Designing a minibinder against thioredoxin

The target is thioredoxin from Mycoplasmatota, a small protein that reduces disulfide bonds.

Target sequence: MTVINSSQEFKKTLEENERVLVDFYADWCGPCKMMAPLFEQASKEVTGVTFAKLNVDVVAEVAQEFQIFSIPTTIAFLKGKMVGQPTPGFMPKEQIIKLANTLKSE

Starting binder, 90 residues: DDDADDAEAEAADLIYQYRYLARQLQRMIDNGAITERVIEKVESALEEHNISFREYLRALKGSEYAEELKEGAEYFRSLILRALEKAKSQ

Computed backbone of the complex, before any changes:
């Protein structure tokens, strides 16, 4: 699990990893707290995808860039580009795994 | 009691969601990043929060904290509405 603490770390994560799934969260967010262990479990079950988390209160500029207006929100990246649309709301582990696996298929 | 406690916790989280939305909208305005698509996304998020808010107020009816939670949500909701009005006039 990668923790992104700055815009520079966000860019580096996308540059160094072909397939990235990012959990946008905040410490005050109850559904985010419920999803966090499921996101971490998925990260241990899916290989070839980098799972990262980004606190929107710490890295506000990235949250603004991607127009994160509610949390949790999950965004999938392939070769540094967002794939599809941001996924707002709580996801059970199986849905997180399914989303991560879409980055592995062409 | 467990249902009422869950509703109180979810309502508090919702106040924070409204606050976050207001803050994000204001940042977009301040940075000159407002577009019609941004306005639509903010309005969609606000509508979703409003639906949840009505559900939680219904669940908290009669609670000693219901009015405080209502006032907190209404404060941030009014900030969002005023900011949207200003953004649409640009």
């Amino acid at each position: 699990m990668t923790v992104i603490n700055s815009s520079q770390e966000f860019k580096k994560t996308l540059e160094e990893n072909e397939r990235v799934l990012v959990d946008f969260y905040a410490d005050w967010c109850g559904p985010c707290k419920m999803m966090a262990p499921l996101f971490e479990q998925a990260s241990k079950e899916v290989t070839g995808v980098t799972f990262a988390k980004l606190n929107v209160d710490v890295v506000a500029e990235v949250a603004q860039e991607f127009q994160i207006f509610s949390i949790p929100t999950t965004i999938a990246f392939l070769k540094g580009k967002m794939v599809g649309q941001p996924t707002p709301g709580f996801m059970p582990k199986e849905q997180i795994i399914k989303l991560a696996n879409t980055l592995k298929s062409e | 009691d467990d249902d009422a406690d869950d509703a109180e916790a979810e309502a508090a989280d919702l106040i924070y969601q409204y606050r976050y939305l207001a803050r994000q909208l204001q940042r977009m305005i301040d940075n000159g990043a407002i577009t019609e698509r941004v306005i639509e996304k903010v309005e969609s998020a606000l509508e979703e929060h409003n639906i949840s808010f009505r559900e939680y107020l219904r669940a908290l009816k009669g609670s000693e904290y219901a009015e405080e939670l209502k006032e907190g949500a209404e404060y941030f909701r009014s900030l969002i509405l005023r900011a949207l009005e200003k953004a649409k006039s640009q």

The site on the target combines loop residues (Trp28, Cys29, Val56, Asp57 and Gln67 through Ile71, including Phe69) with helical ones (Gly30, Pro31, Ala60, Ala63 and Gln64). The binder faces it with helices 1 and 2. All structures and binding effects here are computed, not measured. Every substitution is in the binder, and each step starts from the running best and is compared with it.

1. Problem: What does phenylalanine in place of Gln17, in helix 1, do? Solution: It brings a large predicted loss. Both side chains rest against target Trp28, but only glutamine can hydrogen-bond to the backbone of target Ile71, a likely reason for the difference. Binder Tyr20 also loses target Phe69, and binder Arg23 its salt bridge to target Asp57.

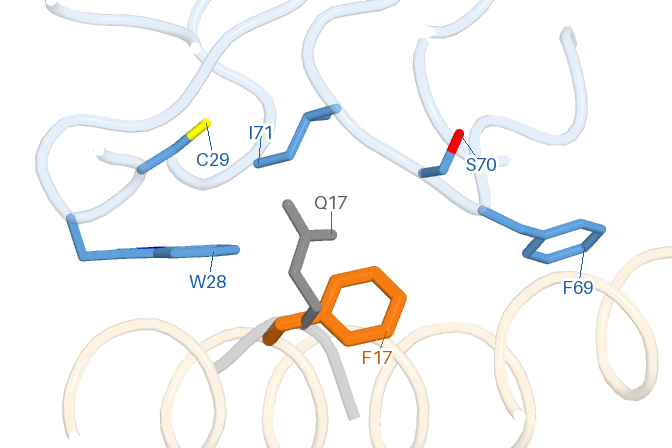
Phenylalanine (orange) in place of Gln17 (gray), with target residues including Trp28 and Ile71 in blue. Dashes in these pictures mark polar contacts in a single prediction; the text counts only contacts that most of the models share.

2. Problem: What follows from arginine in place of Gln24 in helix 1, with isoleucine in place of Lys41 and glutamine in place of His49 in helix 2? Solution: Binding is predicted to weaken greatly, and the binder cannot be placed reliably. Previously, Gln24 hydrogen-bonds to the target's Ile68 backbone and Lys41 to its Gln67, both lean on its Phe69, and His49 only grazes the site. Losing those bonds may matter, but no single substitution can be blamed.

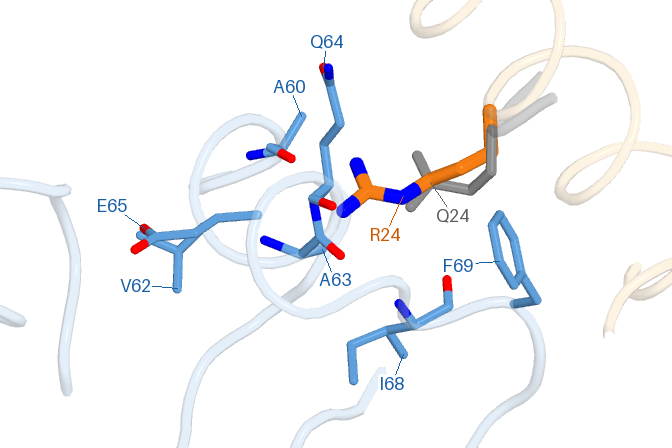
Arginine in place of Gln24, laid onto the earlier pose near target Ile68 and Phe69.

3. Problem: How does serine in place of Gln17 fare? Solution: The result is a predicted loss. Serine hardly reaches target Trp28 and misses the target's Ile71 backbone, although binder Val38 gains contact with target Gln67. Position 17 appears to need length as well as polarity.

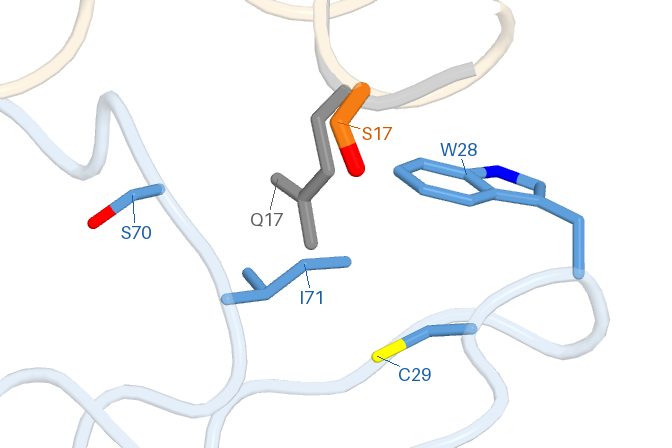
Serine in place of Gln17, near target Trp28 and Ile71.

4. Problem: What about methionine in place of Arg27, in helix 1? Solution: This is predicted to weaken binding sharply, leaving no dependable model of the complex. Arginine only brushes target Ala60 and Gln64, so its contacts do not explain the result.

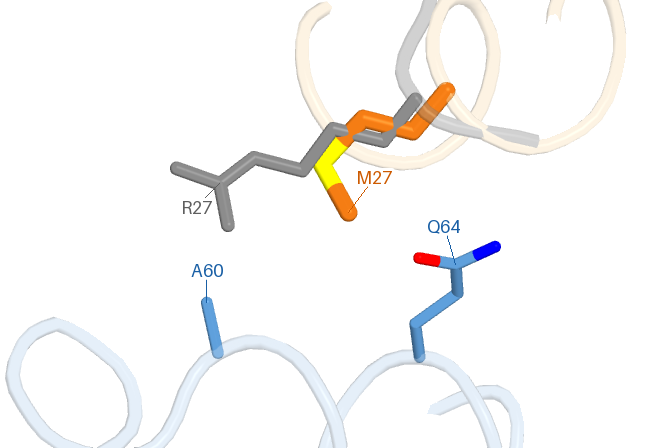
Methionine in place of Arg27, near target Ala60 and Gln64.

5. Problem: What happens with isoleucine in place of Tyr20, in helix 1? Solution: A large predicted loss follows, and the binding arrangement becomes uncertain. Tyrosine lies against the target's Trp28, Val56, Ile68 and Phe69 and hydrogen-bonds to its Ile68 backbone. A shorter, branched side chain probably cannot span this hydrophobic patch as a ring does.

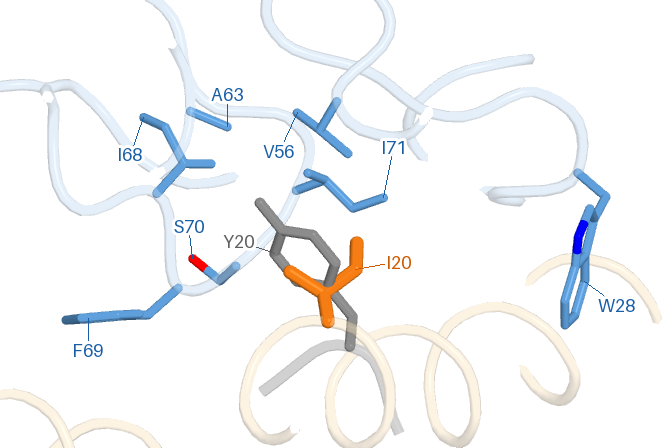
Isoleucine in place of Tyr20, among target Trp28, Val56, Ile68 and Phe69.

6. Problem: What is the effect of alanine in place of Val42, in helix 2? Solution: It is predicted to strengthen binding and joins the running best. Alanine keeps valine's contact with target Phe69, while binder Val38 adds one with target Gln67. The smaller side chain may let helix 2 settle more closely against the loop.

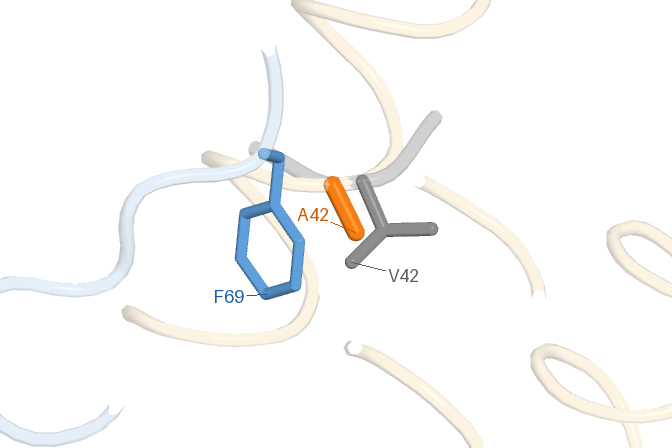
Alanine in place of Val42, beside target Phe69.

7. Problem: How does leucine in place of Ala42 fare? Solution: The predicted loss is large. Leucine still meets target Phe69, but binder Asp13 loses contact with target Pro31. Extra bulk here may shift the binder enough to disturb the other end of the interface.

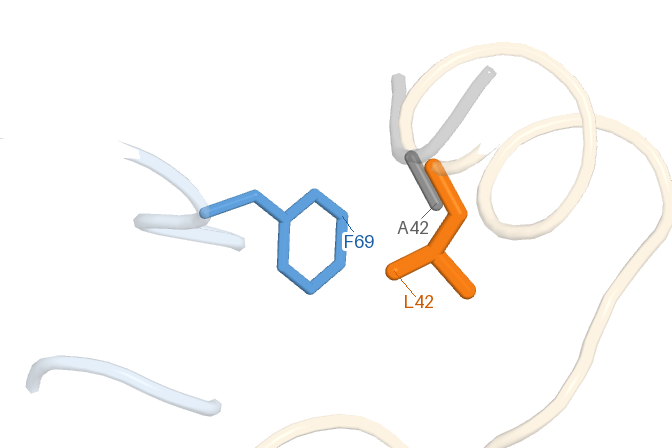
Leucine in place of Ala42, beside target Phe69.

8. Problem: What comes of serine in place of Asp13 and lysine in place of Tyr16 in helix 1, with glutamate in place of Val38 in helix 2? Solution: Together they give a predicted loss. Ser13 keeps a hydrogen bond to the target's Gly30 backbone but leaves its Pro31. Lys16, like tyrosine, lies against target Trp28. Glu38 adds a hydrogen bond to target Gln67 but gives up target Phe69. Reduced nonpolar contact is a plausible cause, though the three effects are not separated.

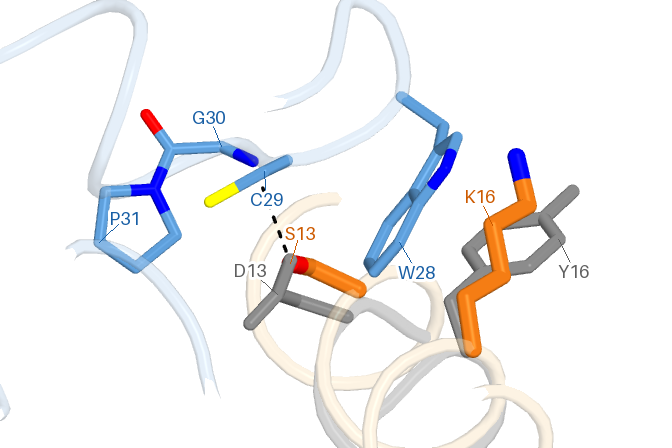
Serine in place of Asp13 and lysine in place of Tyr16, near target Trp28, Gly30 and Pro31.

9. Problem: What does serine in place of Ala45, in helix 2, do? Solution: Predicted binding is about the same, and alanine stays. Alanine sits against target Phe69, whereas serine only skims it and target Ser70. Binder Asp13 also loses its hydrogen bond to the target's Gly30 backbone. Neither contact seems decisive here.

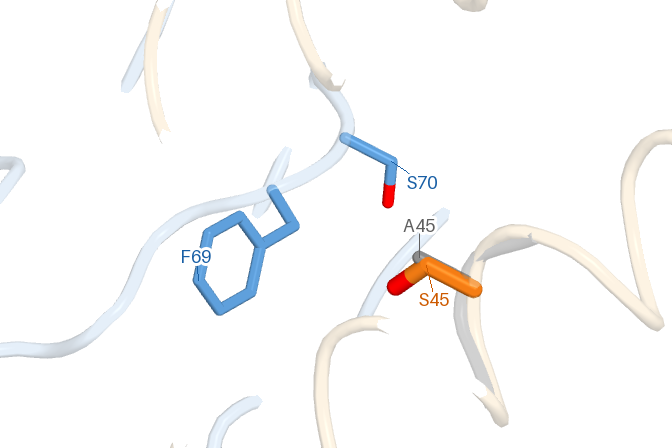
Serine in place of Ala45, near target Phe69 and Ser70.

10. Problem: What about phenylalanine in place of Tyr20? Solution: Little change in binding is predicted, so the running best keeps tyrosine. Without the hydroxyl, the hydrogen bond to the target's Ile68 backbone disappears, but the ring retains its hydrophobic neighbours and adds target Ser70 and Ile71. Read alongside step 5, this suggests that the ring matters more than the hydroxyl.

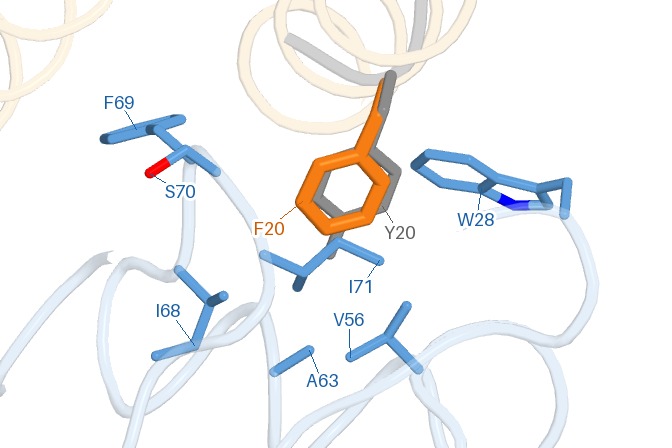
Phenylalanine in place of Tyr20, among target Trp28, Val56 and Ile68 through Ile71.

11. Problem: What happens with isoleucine in place of Leu21, in helix 1? Solution: There is a predicted gain, and the substitution is carried forward. Both isomers touch target Phe69, and binder Leu25 now does too. Branching nearer the backbone may allow a snugger hydrophobic fit around that ring.

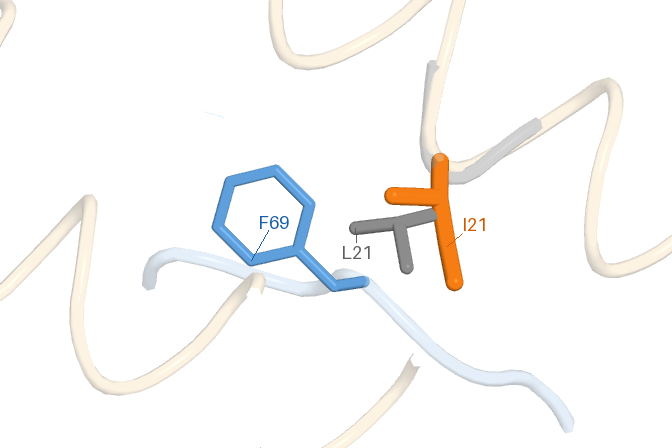
Isoleucine in place of Leu21, beside target Phe69.

12. Problem: What follows from phenylalanine in place of Tyr20, with serine in place of Arg37 and asparagine in place of Tyr56 in helix 2? Solution: The set is predicted to strengthen binding, and all three enter the running best. Phe20 again trades its hydrogen bond for contact with target Ser70 and Ile71. Ser37 hydrogen-bonds to target Gln67, which arginine scarcely reaches, and binder Gln17 picks up packing against target Trp28. Position 56 has no consistent target contact before or after. Since Phe20 alone is neutral in step 10, the Ser37 bond is a plausible contributor, but the credit belongs to the combination.

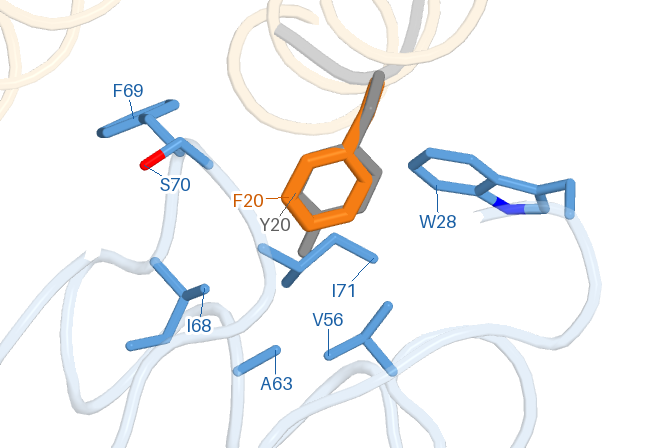
Phenylalanine in place of Tyr20, with target Trp28, Ile68, Ser70 and Ile71.

13. Problem: What comes of serine in place of Asp13 and alanine in place of Met28 in helix 1, with asparagine in place of Lys41? Solution: They produce a large predicted loss. Ser13 exchanges contact with target Pro31 for hydrogen bonds to the backbone of target Trp28 and Gly30. Ala28 loses methionine's hold on target Phe69 and hardly meets target Gln64. Asn41 still hydrogen-bonds to target Gln67 but no longer lies against it, and binder Leu25 leaves target Phe69. Thinner packing overall may be responsible.

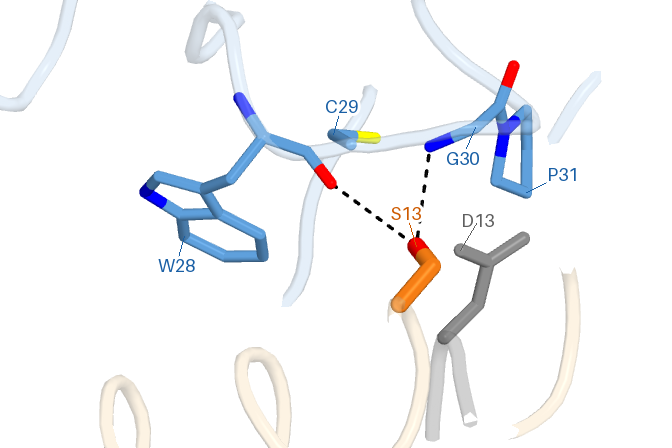
Serine in place of Asp13, near target Trp28, Gly30 and Pro31.

14. Problem: How does arginine in place of Phe20 fare? Solution: Binding is predicted to weaken severely, with no trustworthy placement of the binder. Phenylalanine nestles among target Trp28, Val56 and Ile68 through Ile71, a largely nonpolar setting where burying a charge is probably costly.

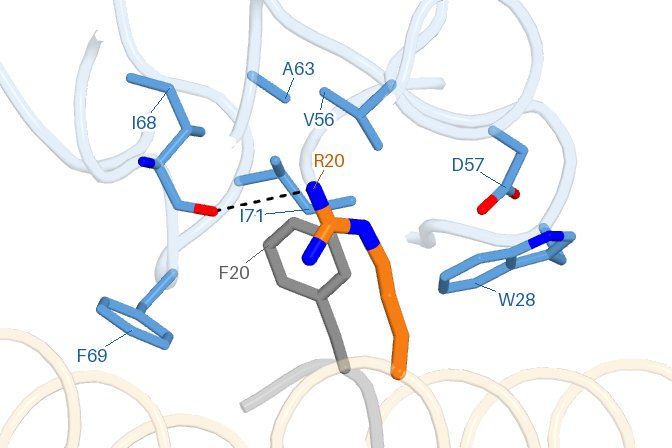
Arginine in place of Phe20, among target Trp28, Val56, Ile68 and Phe69.

15. Problem: What does asparagine in place of Lys41 do alone? Solution: Predicted binding holds roughly steady, and lysine is retained. Asparagine preserves the hydrogen bond to target Gln67 and the contact with target Phe69. Packing against that glutamine lapses, as does binder Phe20's contact with target Ser70, apparently at little cost. This substitution alone is thus unlikely to explain step 13.

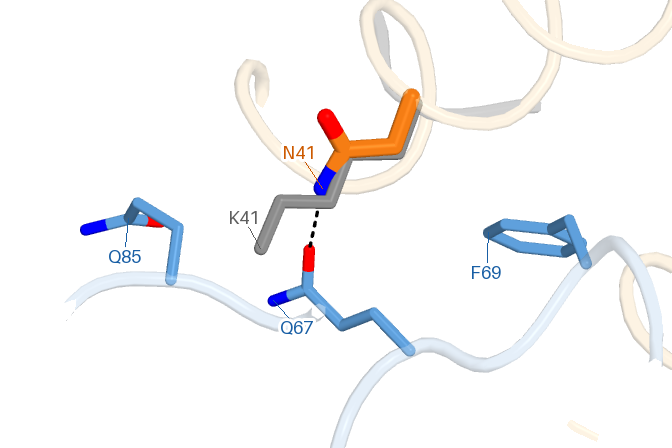
Asparagine in place of Lys41, near target Gln67 and Phe69.

16. Problem: What is the effect of tryptophan in place of Ala42? Solution: It causes a large predicted loss, and no reliable complex emerges. Alanine's methyl group already meets target Phe69, so there is probably no room for a double ring.

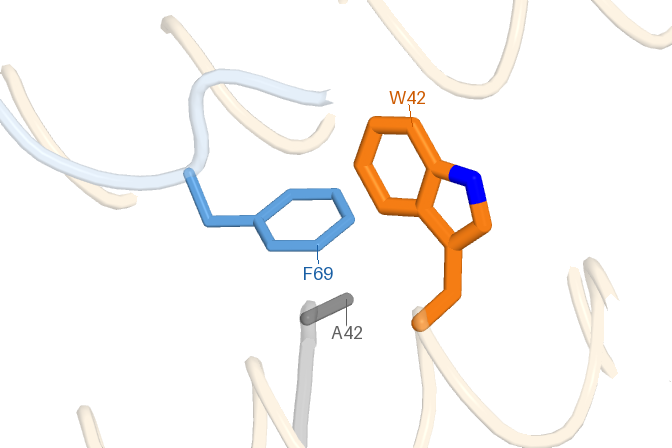
Tryptophan in place of Ala42, beside target Phe69.

17. Problem: What happens with glycine in place of Tyr16? Solution: This is predicted to weaken binding. Contact with target Trp28 nearly vanishes, and binder Arg23 loses its salt bridge to target Asp57. Binder Arg27 now meets target Ala60 and binder His49 hydrogen-bonds to target Ser70, without making up the difference. Besides removing a ring, glycine may loosen helix 1.

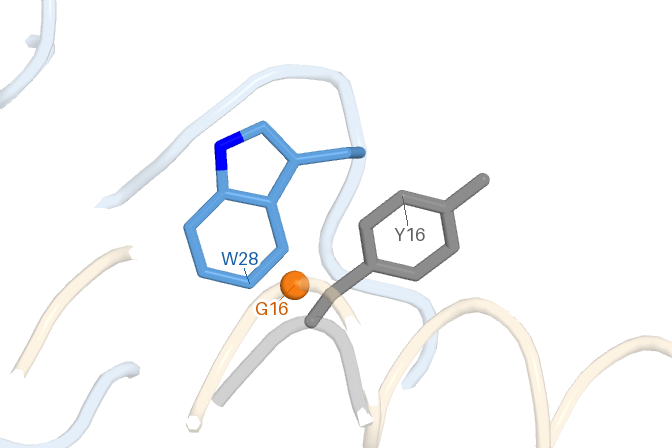
Glycine in place of Tyr16, beside target Trp28.

18. Problem: What about tyrosine in place of Ala42? Solution: The outcome is a large predicted loss, with the binder's position unresolved. Like leucine and tryptophan, tyrosine presumably crowds target Phe69 where alanine fits against it.

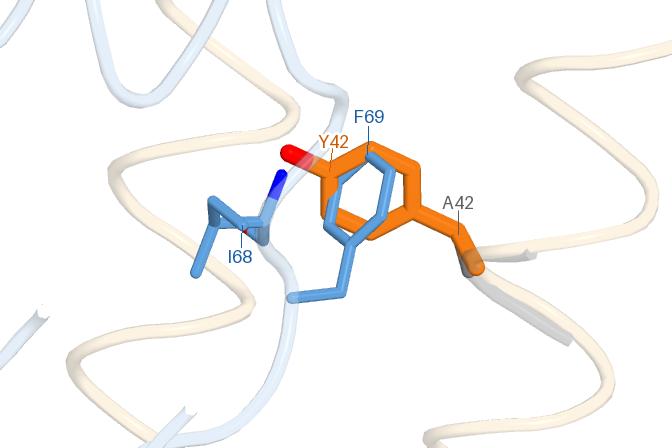
Tyrosine in place of Ala42, laid onto the earlier pose near target Ile68 and Phe69.

19. Problem: What does serine in place of Asp13 do alone? Solution: It yields a predicted loss. Serine hydrogen-bonds to the backbone of target Trp28 and Gly30 but leaves target Pro31. Although binder Met28 gains target Gln67, the binder's Gln17 and Ser37 lose their hydrogen bonds to the target, and its Leu25 parts from target Phe69. The new bonds may pull the binder out of register. The loss is smaller than in step 13, hinting that removing Met28 also matters there.

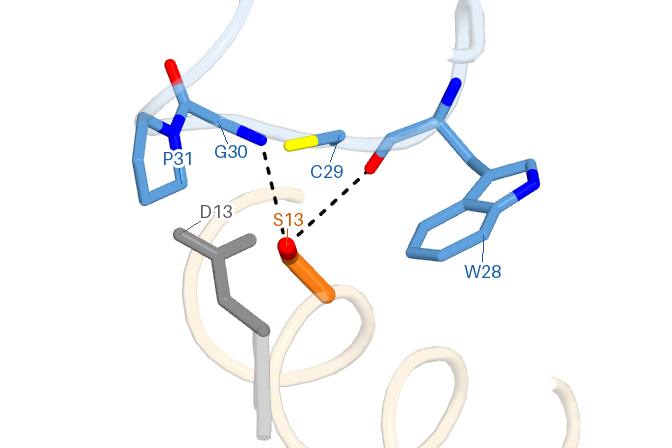
Serine in place of Asp13, with target Trp28 through Pro31.

The overall best is the design from step 12, a large predicted gain over the start with a confidently modelled interface. It carries Phe20, Ile21, Ser37, Ala42 and Asn56.

Final sequence: DDDADDAEAEAADLIYQYRFIARQLQRMIDNGAITESVIEKAESALEEHNISFRENLRALKGSEYAEELKEGAEYFRSLILRALEKAKSQ

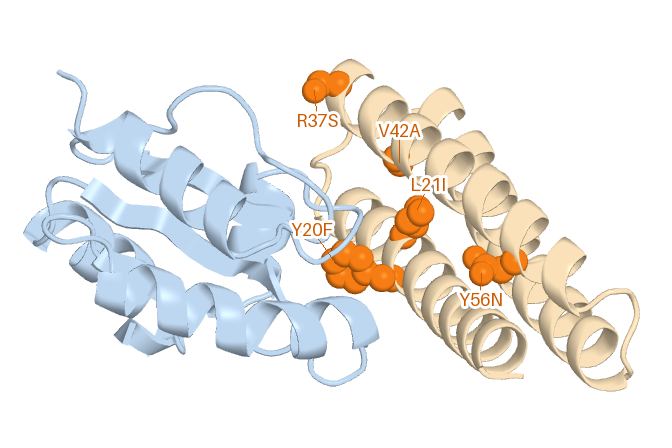
The whole final complex, with the target pale blue, the binder pale orange and side chains that differ from the start as orange spheres.

The predictions favor a binder that surrounds target Phe69 with nonpolar side chains from both helices: Ile21, Leu25, Met28, Val38, Ala42 and Ala45. Binder position 42 does best when small, and position 20 with an aromatic ring, either phenylalanine or tyrosine. Against target Trp28, they favor the binder's Tyr16 and Gln17, the latter long and polar enough to bond to the target's Ile71 backbone. Around this core, binder Arg23, Gln24 and Asn31 make polar links to the target's Asp57, Ile68 backbone and Gln64 respectively, though none is tested alone. Binder Ser37 and Lys41 bond to target Gln67, with asparagine tolerated at 41.

In the binder, the predictions disfavor bulk at 42, isoleucine or arginine at 20, phenylalanine or serine at 17, glycine at 16, methionine at 27 and serine at 13. As that serine shows, a new hydrogen bond can accompany weaker predicted binding when contacts elsewhere are lost.